The binder covers a surface made mostly of loops on a CoA-binding domain-containing protein from Flavobacteriaceae, where charged side chains lie among aromatic and other nonpolar ones.

The target sequence, possibly a single domain of the protein, is: MASKKTLVLGASLKSNRYSNLAINKLVSFNHDVVAIGLREGVVSGVKIETDVIDFEYIDTVTLYLNPTRQEQYYKYIVNLNPRRVIFNPGTENPEFYKILRQANIDMEVACTLVLLSTNQY

The binder is a nanobody (VHH) that starts as: QLQLVESGGGLVQAGGSLRLSCTASGSSNVMGWFRQGPGKEREFVAVIDWAIGRPYYVDSVKGRFTISRDNAKNTLYLQMNSLKSEDTAVYYCAAIDFTDAGDLMYWGKGTRVTVSS

Predicted starting complex, target first:
């Protein structure tokens, strides 16, 4: 019911990519979505930014980046101070779990598409 | 270029079972199944991250469907039990890699499952 403003980190313009499907699903459930990825463009009305932006009031960060590429975003994500960070399949990162715990940010090892499809987002 | 070929679809009565297969031309650590029902958007069904051995299922199939792999045959399976009419869909095998160039997702052509009452 309530919108959960979501940053999709690792967003893709290609319509059959995991992160692209996630943006489409999040928008269809009326969540406010912001996105960062490698290439500028628009997915379901969401602009993909190629640089980090100090977004306000992010509830959820959902990761579509392997652990190596997550490293550059540790401080950025902590500074966003979201309620939670979701580690989708293939993005699990125990090092980052420790950083999030120290910052009192919840972490979920889960699939965003599953959470949305089951109304558990 | 990873290629995925699904098989095992067909017509089955409600309450019945089918086993879907997906043969991959290579390996991927994250593989799964999606489906698209008549007049519906493609939806997630199940995924497994082989590196941690953890499957994920959409709630509507939990306890009825099982995802598994035969590494020797490079084949992903979806065992579908207690089938319902709402399970009618084209089922797509998918593989996901997260590279330095971004996420790469490979799709099969799909296999049709029809569950009749």
């Amino acid at each position: 019911m309530a919108s959960k403003k979501t940053l999709v980190l690792g967003a893709s313009l290609k319509s059959n990519r995991y992160s692209n499907l996630a943006i489409n699903k999040l928008v269809s459930f009326n969540h406010d979505v912001v996105a960062i990825g490698l290439r500028e463009g628009v997915v379901s009305g969401v602009k993909i930014e190629t640089d980090v932006i100090d977004f306000e009031y992010i509830d959820t960060v959902t990761l579509y980046l392997n652990p190596t590429r997550q490293e550059q975003y540790y401080k950025y994500i902590v500074n966003l101070n979201p309620r939670r960070v979701i580690f989708n399949p293939g993005t699990e990162n125990p090092e980052f779990y420790k950083i999030l715990r120290q910052a009192n940010i919840d972490m979920e090892v889960a699939c965003t598409l599953v959470l949305l499809s089951t109304n558990q987002y | 270029q990873l290629q995925l070929v699904e098989s095992g679809g067909g017509l089955v009565q409600a309450g019945g079972s089918l086993r879907l297969s997906c043969t991959a031309s290579g390996s991927s650590n994250v593989m799964g199944w999606f489906r698209q029902g008549p007049g519906k958007e493609r939806e997630f069904v199940a995924v497994i991250d082989w590196a941690i051995g953890r499957p994920y299922y959409v709630d509507s199939v939990k306890g009825r469907f099982t995802i598994s792999r035969d590494n020797a045959k490079n084949t992903l399976y979806l065992q579908m039990n207690s089938l319902k009419s709402e399970d009618t869909a084209v089922y797509y095998c998918a593989a996901i890699d997260f590279t330095d160039a971004g996420d790469l997702m490979y799709w099969g052509k799909g296999t049709r499952v029809t569950v009749s009452s």

All structures and binding outcomes here are computed predictions, not measurements. Each design makes substitutions in the parent sequence, the best binder so far, and is compared with it.

The first design combines Asp49Glu, Tyr56Asn and Leu104Lys. Binder Asp49 touches target Pro89 and hydrogen bonds to the Gly90 backbone, close to the like charge of Glu92. Binder Tyr56 rests on target Pro89, Ala110 and Cys111, while Leu104 grazes target Arg17. The design is predicted to bind far worse, with no reliable placement on the target. Losing the aromatic ring may contribute, though its effect is not isolated.

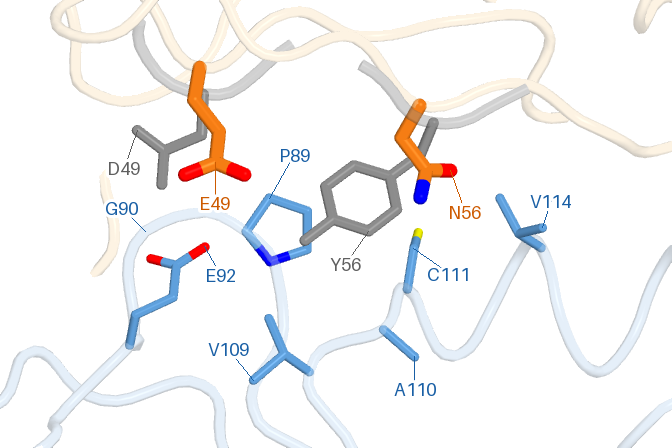
Tyr56Asn and Asp49Glu laid onto the parent's pose near target Pro89, Glu92 and Cys111, with old side chains gray, new ones orange and target residues blue. These views use one predicted model apiece and draw its polar contacts as dashes; some don't hold up in repeat predictions, and the text doesn't count them.

Next come Phe98Tyr, Thr99Glu and Leu104Asp. Binder Phe98 sits among target Tyr18, Tyr64, Asn66, Gly90 and Thr91; Thr99 brushes target Asn66 and Arg69, and Leu104 brushes target Arg17. Predicted affinity is about unchanged, so the parent sequence stays. The tyrosine hydrogen bonds to the target Pro89 backbone but leaves Tyr18, and binder Glu99 makes a backbone hydrogen bond with target Arg69. Gains and losses may cancel.

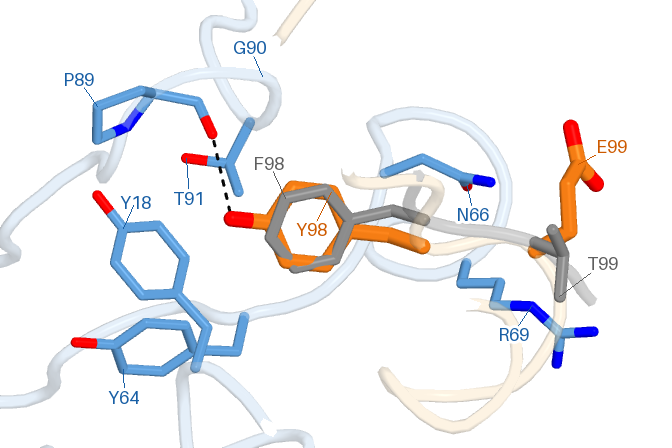
Phe98Tyr and Thr99Glu with target Tyr64, Asn66, Arg69 and Pro89.

Another design joins Phe98Tyr to Ala51Lys and Leu104Glu. Binder Ala51 has no lasting contact, Phe98 lies against target Tyr64 and its neighbors, and Leu104 hardly reaches target Arg17. This design is predicted to bind better and becomes the parent sequence. Binder Tyr98 again bonds to the target Pro89 backbone, Lys51 stays free, and Glu104 forms a salt bridge with target Arg17. That charge pair plausibly helps, but all three substitutions share the result.

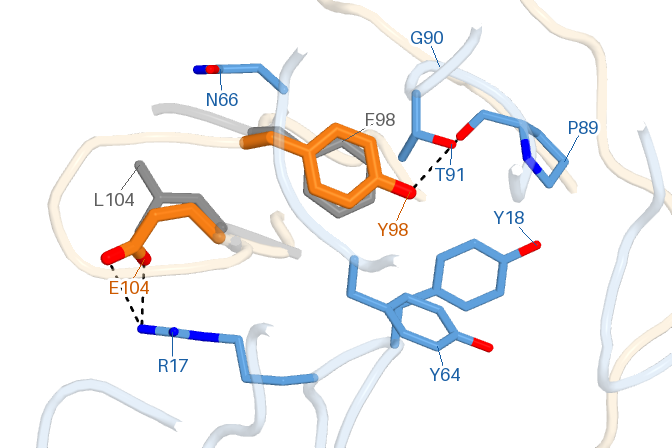
Phe98Tyr and Leu104Glu with target Arg17, Tyr64, Asn66 and Pro89.

Arg54Phe and Tyr98Leu replace an arginine that hydrogen bonds to the backbone of target Val109, in a strand, and the tyrosine lodged between the target's Tyr64 and Gly90 loops. Predicted affinity decreases sharply, and the binder's position becomes uncertain. Neither new side chain can hydrogen bond, and leucine may fill the ring's space poorly.

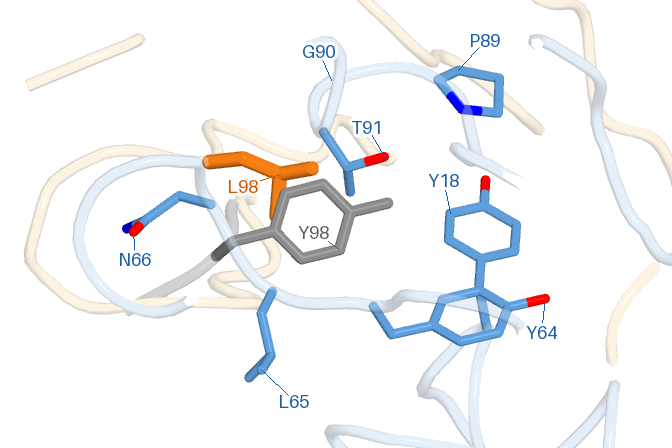
Tyr98Leu with target Tyr64, Leu65, Asn66 and Gly90.

Val47Ile and Asp103Gln alter a valine that skims target Tyr18 and Pro89 and an aspartate that hydrogen bonds with target Arg17, Tyr18 and Ser19. The design is predicted to bind more weakly. Binder Ile47 now leans on target Tyr18, but Gln103 lacks the bonds to target Ser19, a loss that may outweigh the added packing.

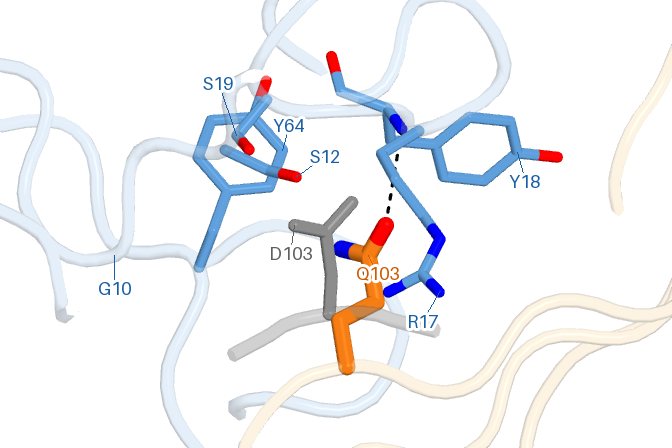
Asp103Gln with target Arg17, Tyr18 and Ser19.

Ile96Met and Ala101Asp change an isoleucine resting on target Tyr18 and an alanine just touching target Leu38. The pair is predicted to destabilize the complex. Both new residues keep those contacts, and binder Phe34 and Val47 close in on target Tyr18. However, binder Asp103 loses its hydrogen bonds to target Tyr18 and Ser19, so the cost may be indirect.

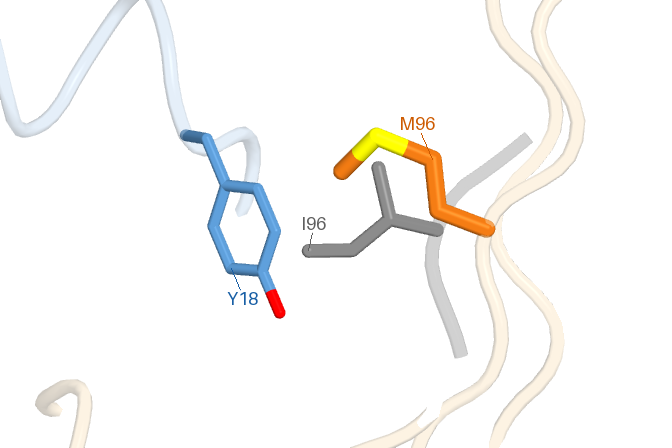
Ile96Met beside target Tyr18.

The next design carries Asp49Ser, Ile96Glu and Glu104Asp. Binder Asp49 bonds to the target Gly90 backbone near acidic Glu92, Ile96 touches target Tyr18, and Glu104 pairs with target Arg17. The design is predicted to bind far more tightly and becomes the parent sequence. Binder Ser49 meets target Pro89 and hydrogen bonds to Glu92. Binder Glu96 takes over the salt bridge to target Arg17, leaving Asp104 in only light contact, while binder Phe34, Phe44 and Val47 gather on target Tyr18. Relief of charge repulsion and the relocated salt bridge probably outweigh some contacts lost by binder Asp103.

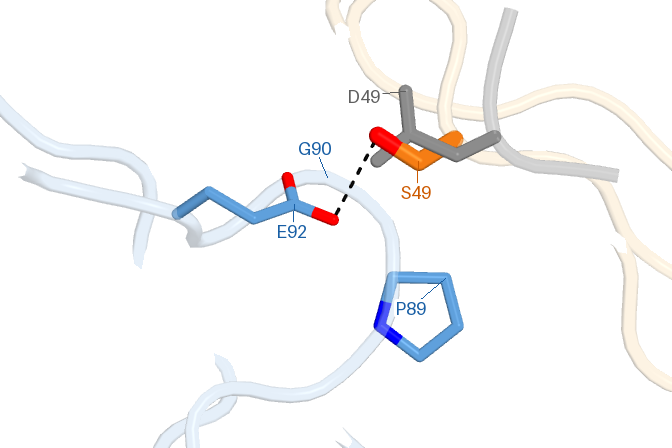
Asp49Ser with target Pro89, Gly90 and Glu92.

Gly32Val and Tyr56Val replace a glycine at the edge of target Tyr18 and the ring covering target Pro89, Ala110 and Cys111. Predicted affinity decreases greatly, and no dependable binding arrangement emerges. Valine could be too bulky at the first position, too small at the second, or both.

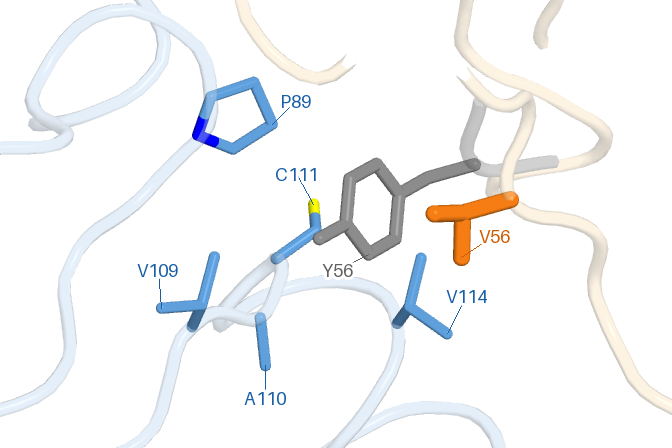
Tyr56Val with target Pro89, Ala110 and Cys111.

Ser49His, Glu96Val and Met105Val change the partners of target Glu92 and Arg17, along with a methionine lying across target Asn16, Arg17 and Tyr18. The design is predicted to bind much worse, and its contacts cannot be assigned. Valine cannot keep the salt bridge and histidine may crowd the serine's site; either could contribute.

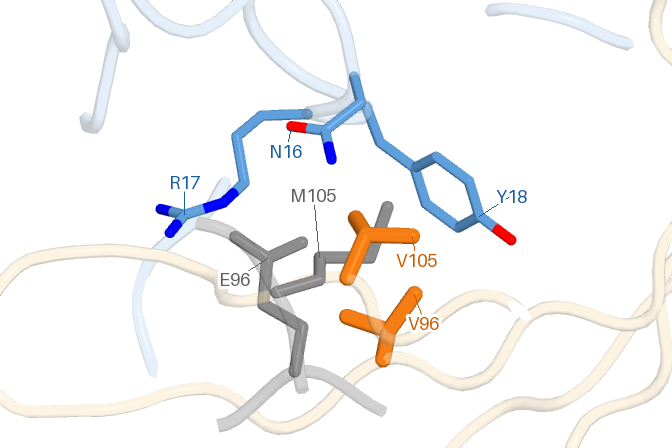
Met105Val and Glu96Val with target Asn16, Arg17 and Tyr18.

Asn29Thr, Val47Glu and Met105Glu follow. Binder Asn29 bonds to the target Gly90 backbone, Val47 touches target Tyr18 and Pro89, and Met105 spans target Asn16 to Tyr18. Together they are predicted to destabilize the complex severely, leaving no trustworthy pose. Placing carboxylates where nonpolar side chains flank target Tyr18 is probably costly, because charged groups resist losing their water.

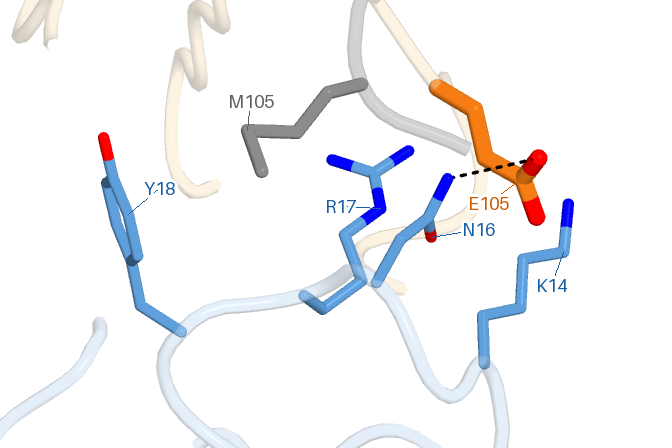
Met105Glu with target Lys14, Asn16, Arg17 and Tyr18.

Ile52Leu, Tyr56Thr and Glu96Gln affect, respectively, packing against target Glu92, the cover over target Pro89, Ala110 and Cys111, and the salt bridge to target Arg17. The design is predicted to bind far more weakly, with its orientation unresolved. Loss of the ring or the charge seems a likelier cause than the conservative change to leucine.

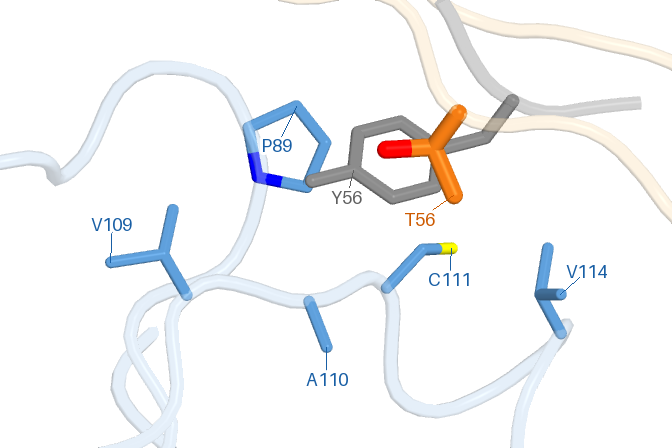
Tyr56Thr with target Pro89, Ala110 and Cys111.

Arg54Gly, Tyr56Ala and Met105Gly shorten residues that meet the target at the Val109 backbone, the Pro89 patch and Asn16 to Tyr18. Predicted affinity decreases steeply, and the binder finds no well-defined position. Such small residues presumably leave much of that surface uncovered, and the glycines may loosen the binder's backbone.

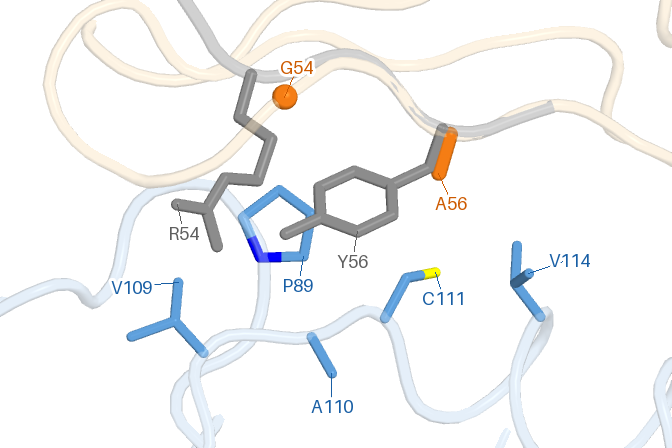
Tyr56Ala and Arg54Gly laid onto the parent's pose near target Pro89, Val109 and Cys111.

Ser49Asn alone replaces the serine that touches target Pro89 and hydrogen bonds to Glu92. The design is predicted to bind far worse. Asparagine still bonds to target Glu92 but no longer rests on Pro89. Binder Phe44 and Val47 also leave target Tyr18, and binder Asp97 loses its backbone bond to target Asn66. The site appears to need a very small side chain, with a larger one shifting the wider interface.

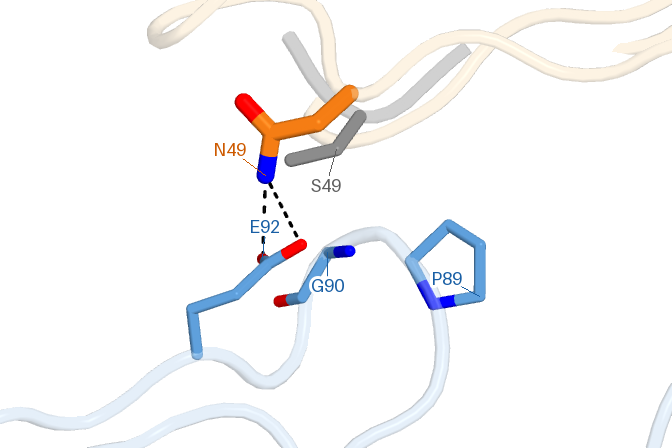
Ser49Asn with target Pro89, Gly90 and Glu92.

Glu96Ile and Asp100Tyr exchange the glutamate paired with target Arg17 and an aspartate lying against target Leu38. The design is predicted to bind much more weakly. Binder Ile96 touches only target Tyr18, and Tyr100 lies on target Arg69. Despite some gains elsewhere, binder Phe34, Phe44 and Val47 all withdraw from target Tyr18, suggesting that the lost salt bridge also helps seat this cluster.

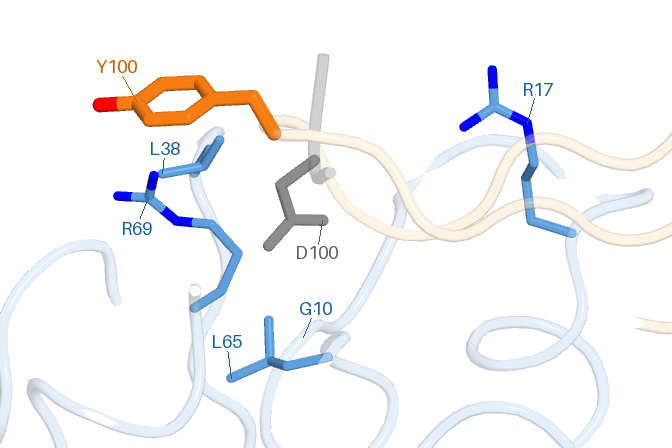
Asp100Tyr with target Arg17, Leu38 and Arg69.

Thr99Glu is now tried alone, at the threonine that lightly touches target Asn66 and Arg69. Predicted affinity increases, and the substitution enters the parent sequence. The glutamate hydrogen bonds to target Asn66 and forms a salt bridge with Arg69, so its reach and charge seem to suit the site. That bridge is absent from the earlier design containing Thr99Glu, which suggests that context matters.

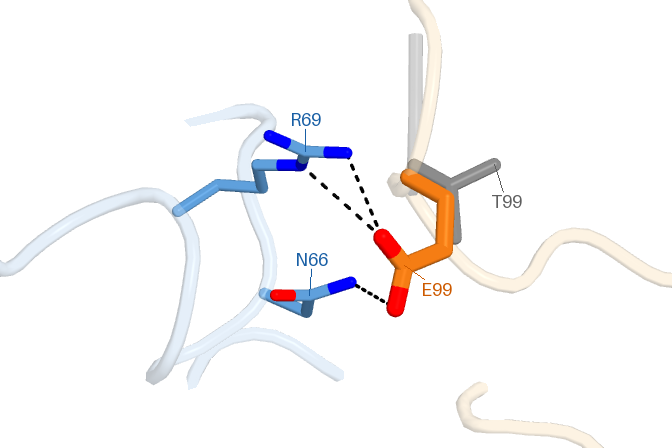
Thr99Glu with target Asn66 and Arg69.

Arg54Lys and Ala101Asp change residues that now only graze target Val109 and Leu38, respectively. The pair is predicted to stabilize the complex and is carried forward. Binder Lys54 hydrogen bonds to the target Val109 backbone. Binder Asp101 nestles against target Gly10, Ala11 and Leu38, makes hydrogen bonds with Ser12, Arg17 and Leu38, and replaces binder Glu99 in the salt bridge to target Arg69. Binder Asp100 also pairs with target Arg39. This network likely helps; it does not form when Ala101Asp accompanies Ile96Met in an earlier parent sequence.

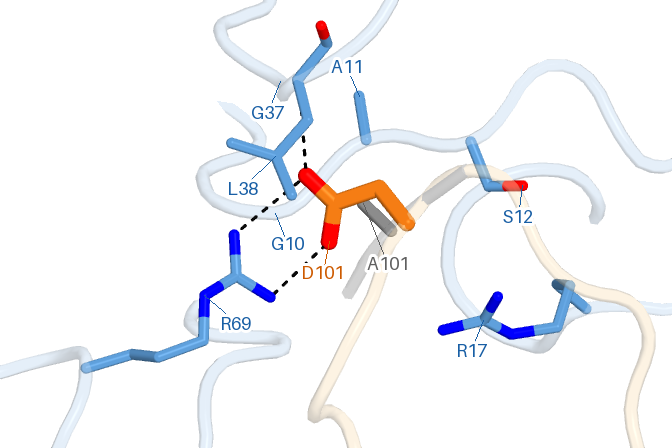
Ala101Asp with target Gly10, Ser12, Leu38 and Arg69.

Ile52Arg, Asp101Leu and Asp103Gln replace the isoleucine against target Glu92, the aspartate paired with target Arg69, and an aspartate with a backbone bond to target Arg17. Predicted affinity decreases markedly. Binder Arg52 and Gln103 keep their predecessors' contacts, but Leu101 loses the salt bridge and much of the hydrogen bonding, a plausible cause. Binder Asn29 and Lys54 also lose their bonds to the target backbone.

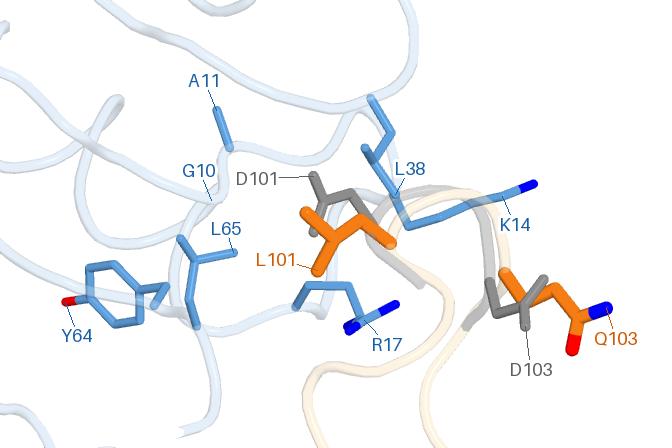
Asp101Leu and Asp103Gln with target Gly10, Arg17 and Leu38.

Glu96Ile and Asp97Glu alter the salt bridge partner of target Arg17 and a residue with a backbone hydrogen bond to target Asn66. The design is predicted to bind far worse. Binder Ile96 lies on target Tyr18, Glu97 finds no stable partner, and new contacts elsewhere apparently do not compensate. Every design that removes binder Glu96 fares much worse, which suggests its charge matters, although none removes it alone.

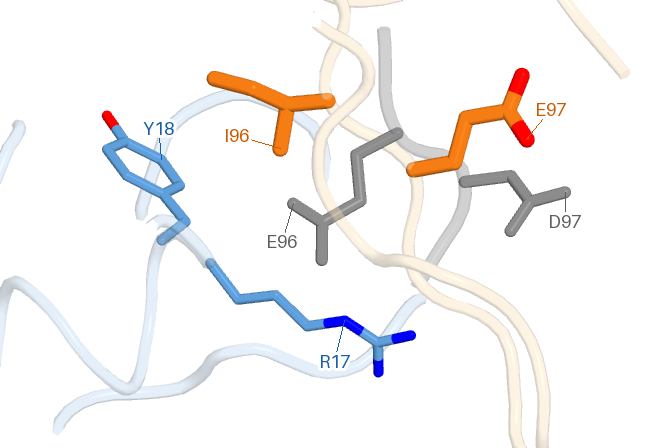
Glu96Ile and Asp97Glu with target Arg17 and Tyr18.

The best design overall carries Asp49Ser, Ala51Lys, Arg54Lys, Ile96Glu, Phe98Tyr, Thr99Glu, Ala101Asp and Leu104Asp. It is predicted to bind far better than the starting nanobody, with a confidently modelled interface.

Its sequence is: QLQLVESGGGLVQAGGSLRLSCTASGSSNVMGWFRQGPGKEREFVAVISWKIGKPYYVDSVKGRFTISRDNAKNTLYLQMNSLKSEDTAVYYCAAEDYEDDGDDMYWGKGTRVTVSS

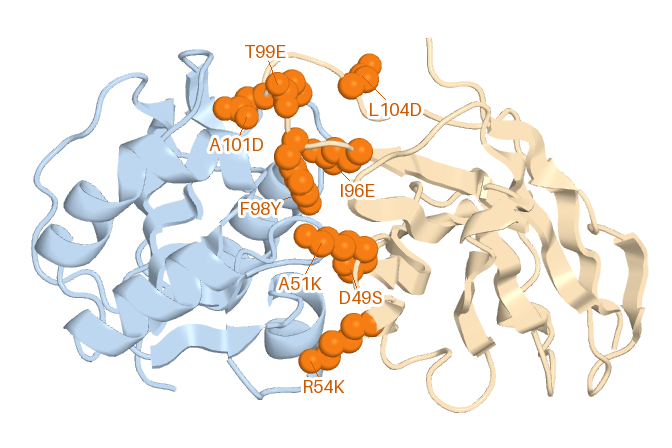
The whole final complex, with the target pale blue, the binder pale orange and side chains that differ from the start as orange spheres.

The predictions favor acidic binder side chains facing the target's arginines: Glu96 at target Arg17, Asp100 at target Arg39 and Asp101 at target Arg69, with Glu99 bonding to target Asn66. Beside target Glu92, they favor a small, neutral hydrogen bonding residue, serine, at binder position 49. Aromatic rings suit binder position 56, over target Pro89, Ala110 and Cys111, and position 98, between the target's Tyr64 and Gly90 loops. Nonpolar binder Phe34, Phe44, Val47 and Met105 surround target Tyr18, and lysine or arginine at binder position 54 can reach the target Val109 backbone.

In the binder, the predictions disfavor a larger or acidic residue at 49, loss of the rings at 56 and 98, uncharged residues at 96 and 101, and shrinking or charging the nonpolar side chains around target Tyr18. Only the preferences at binder positions 49 and 99 rest on single substitutions; the others are inferred from combined changes and modelled contacts.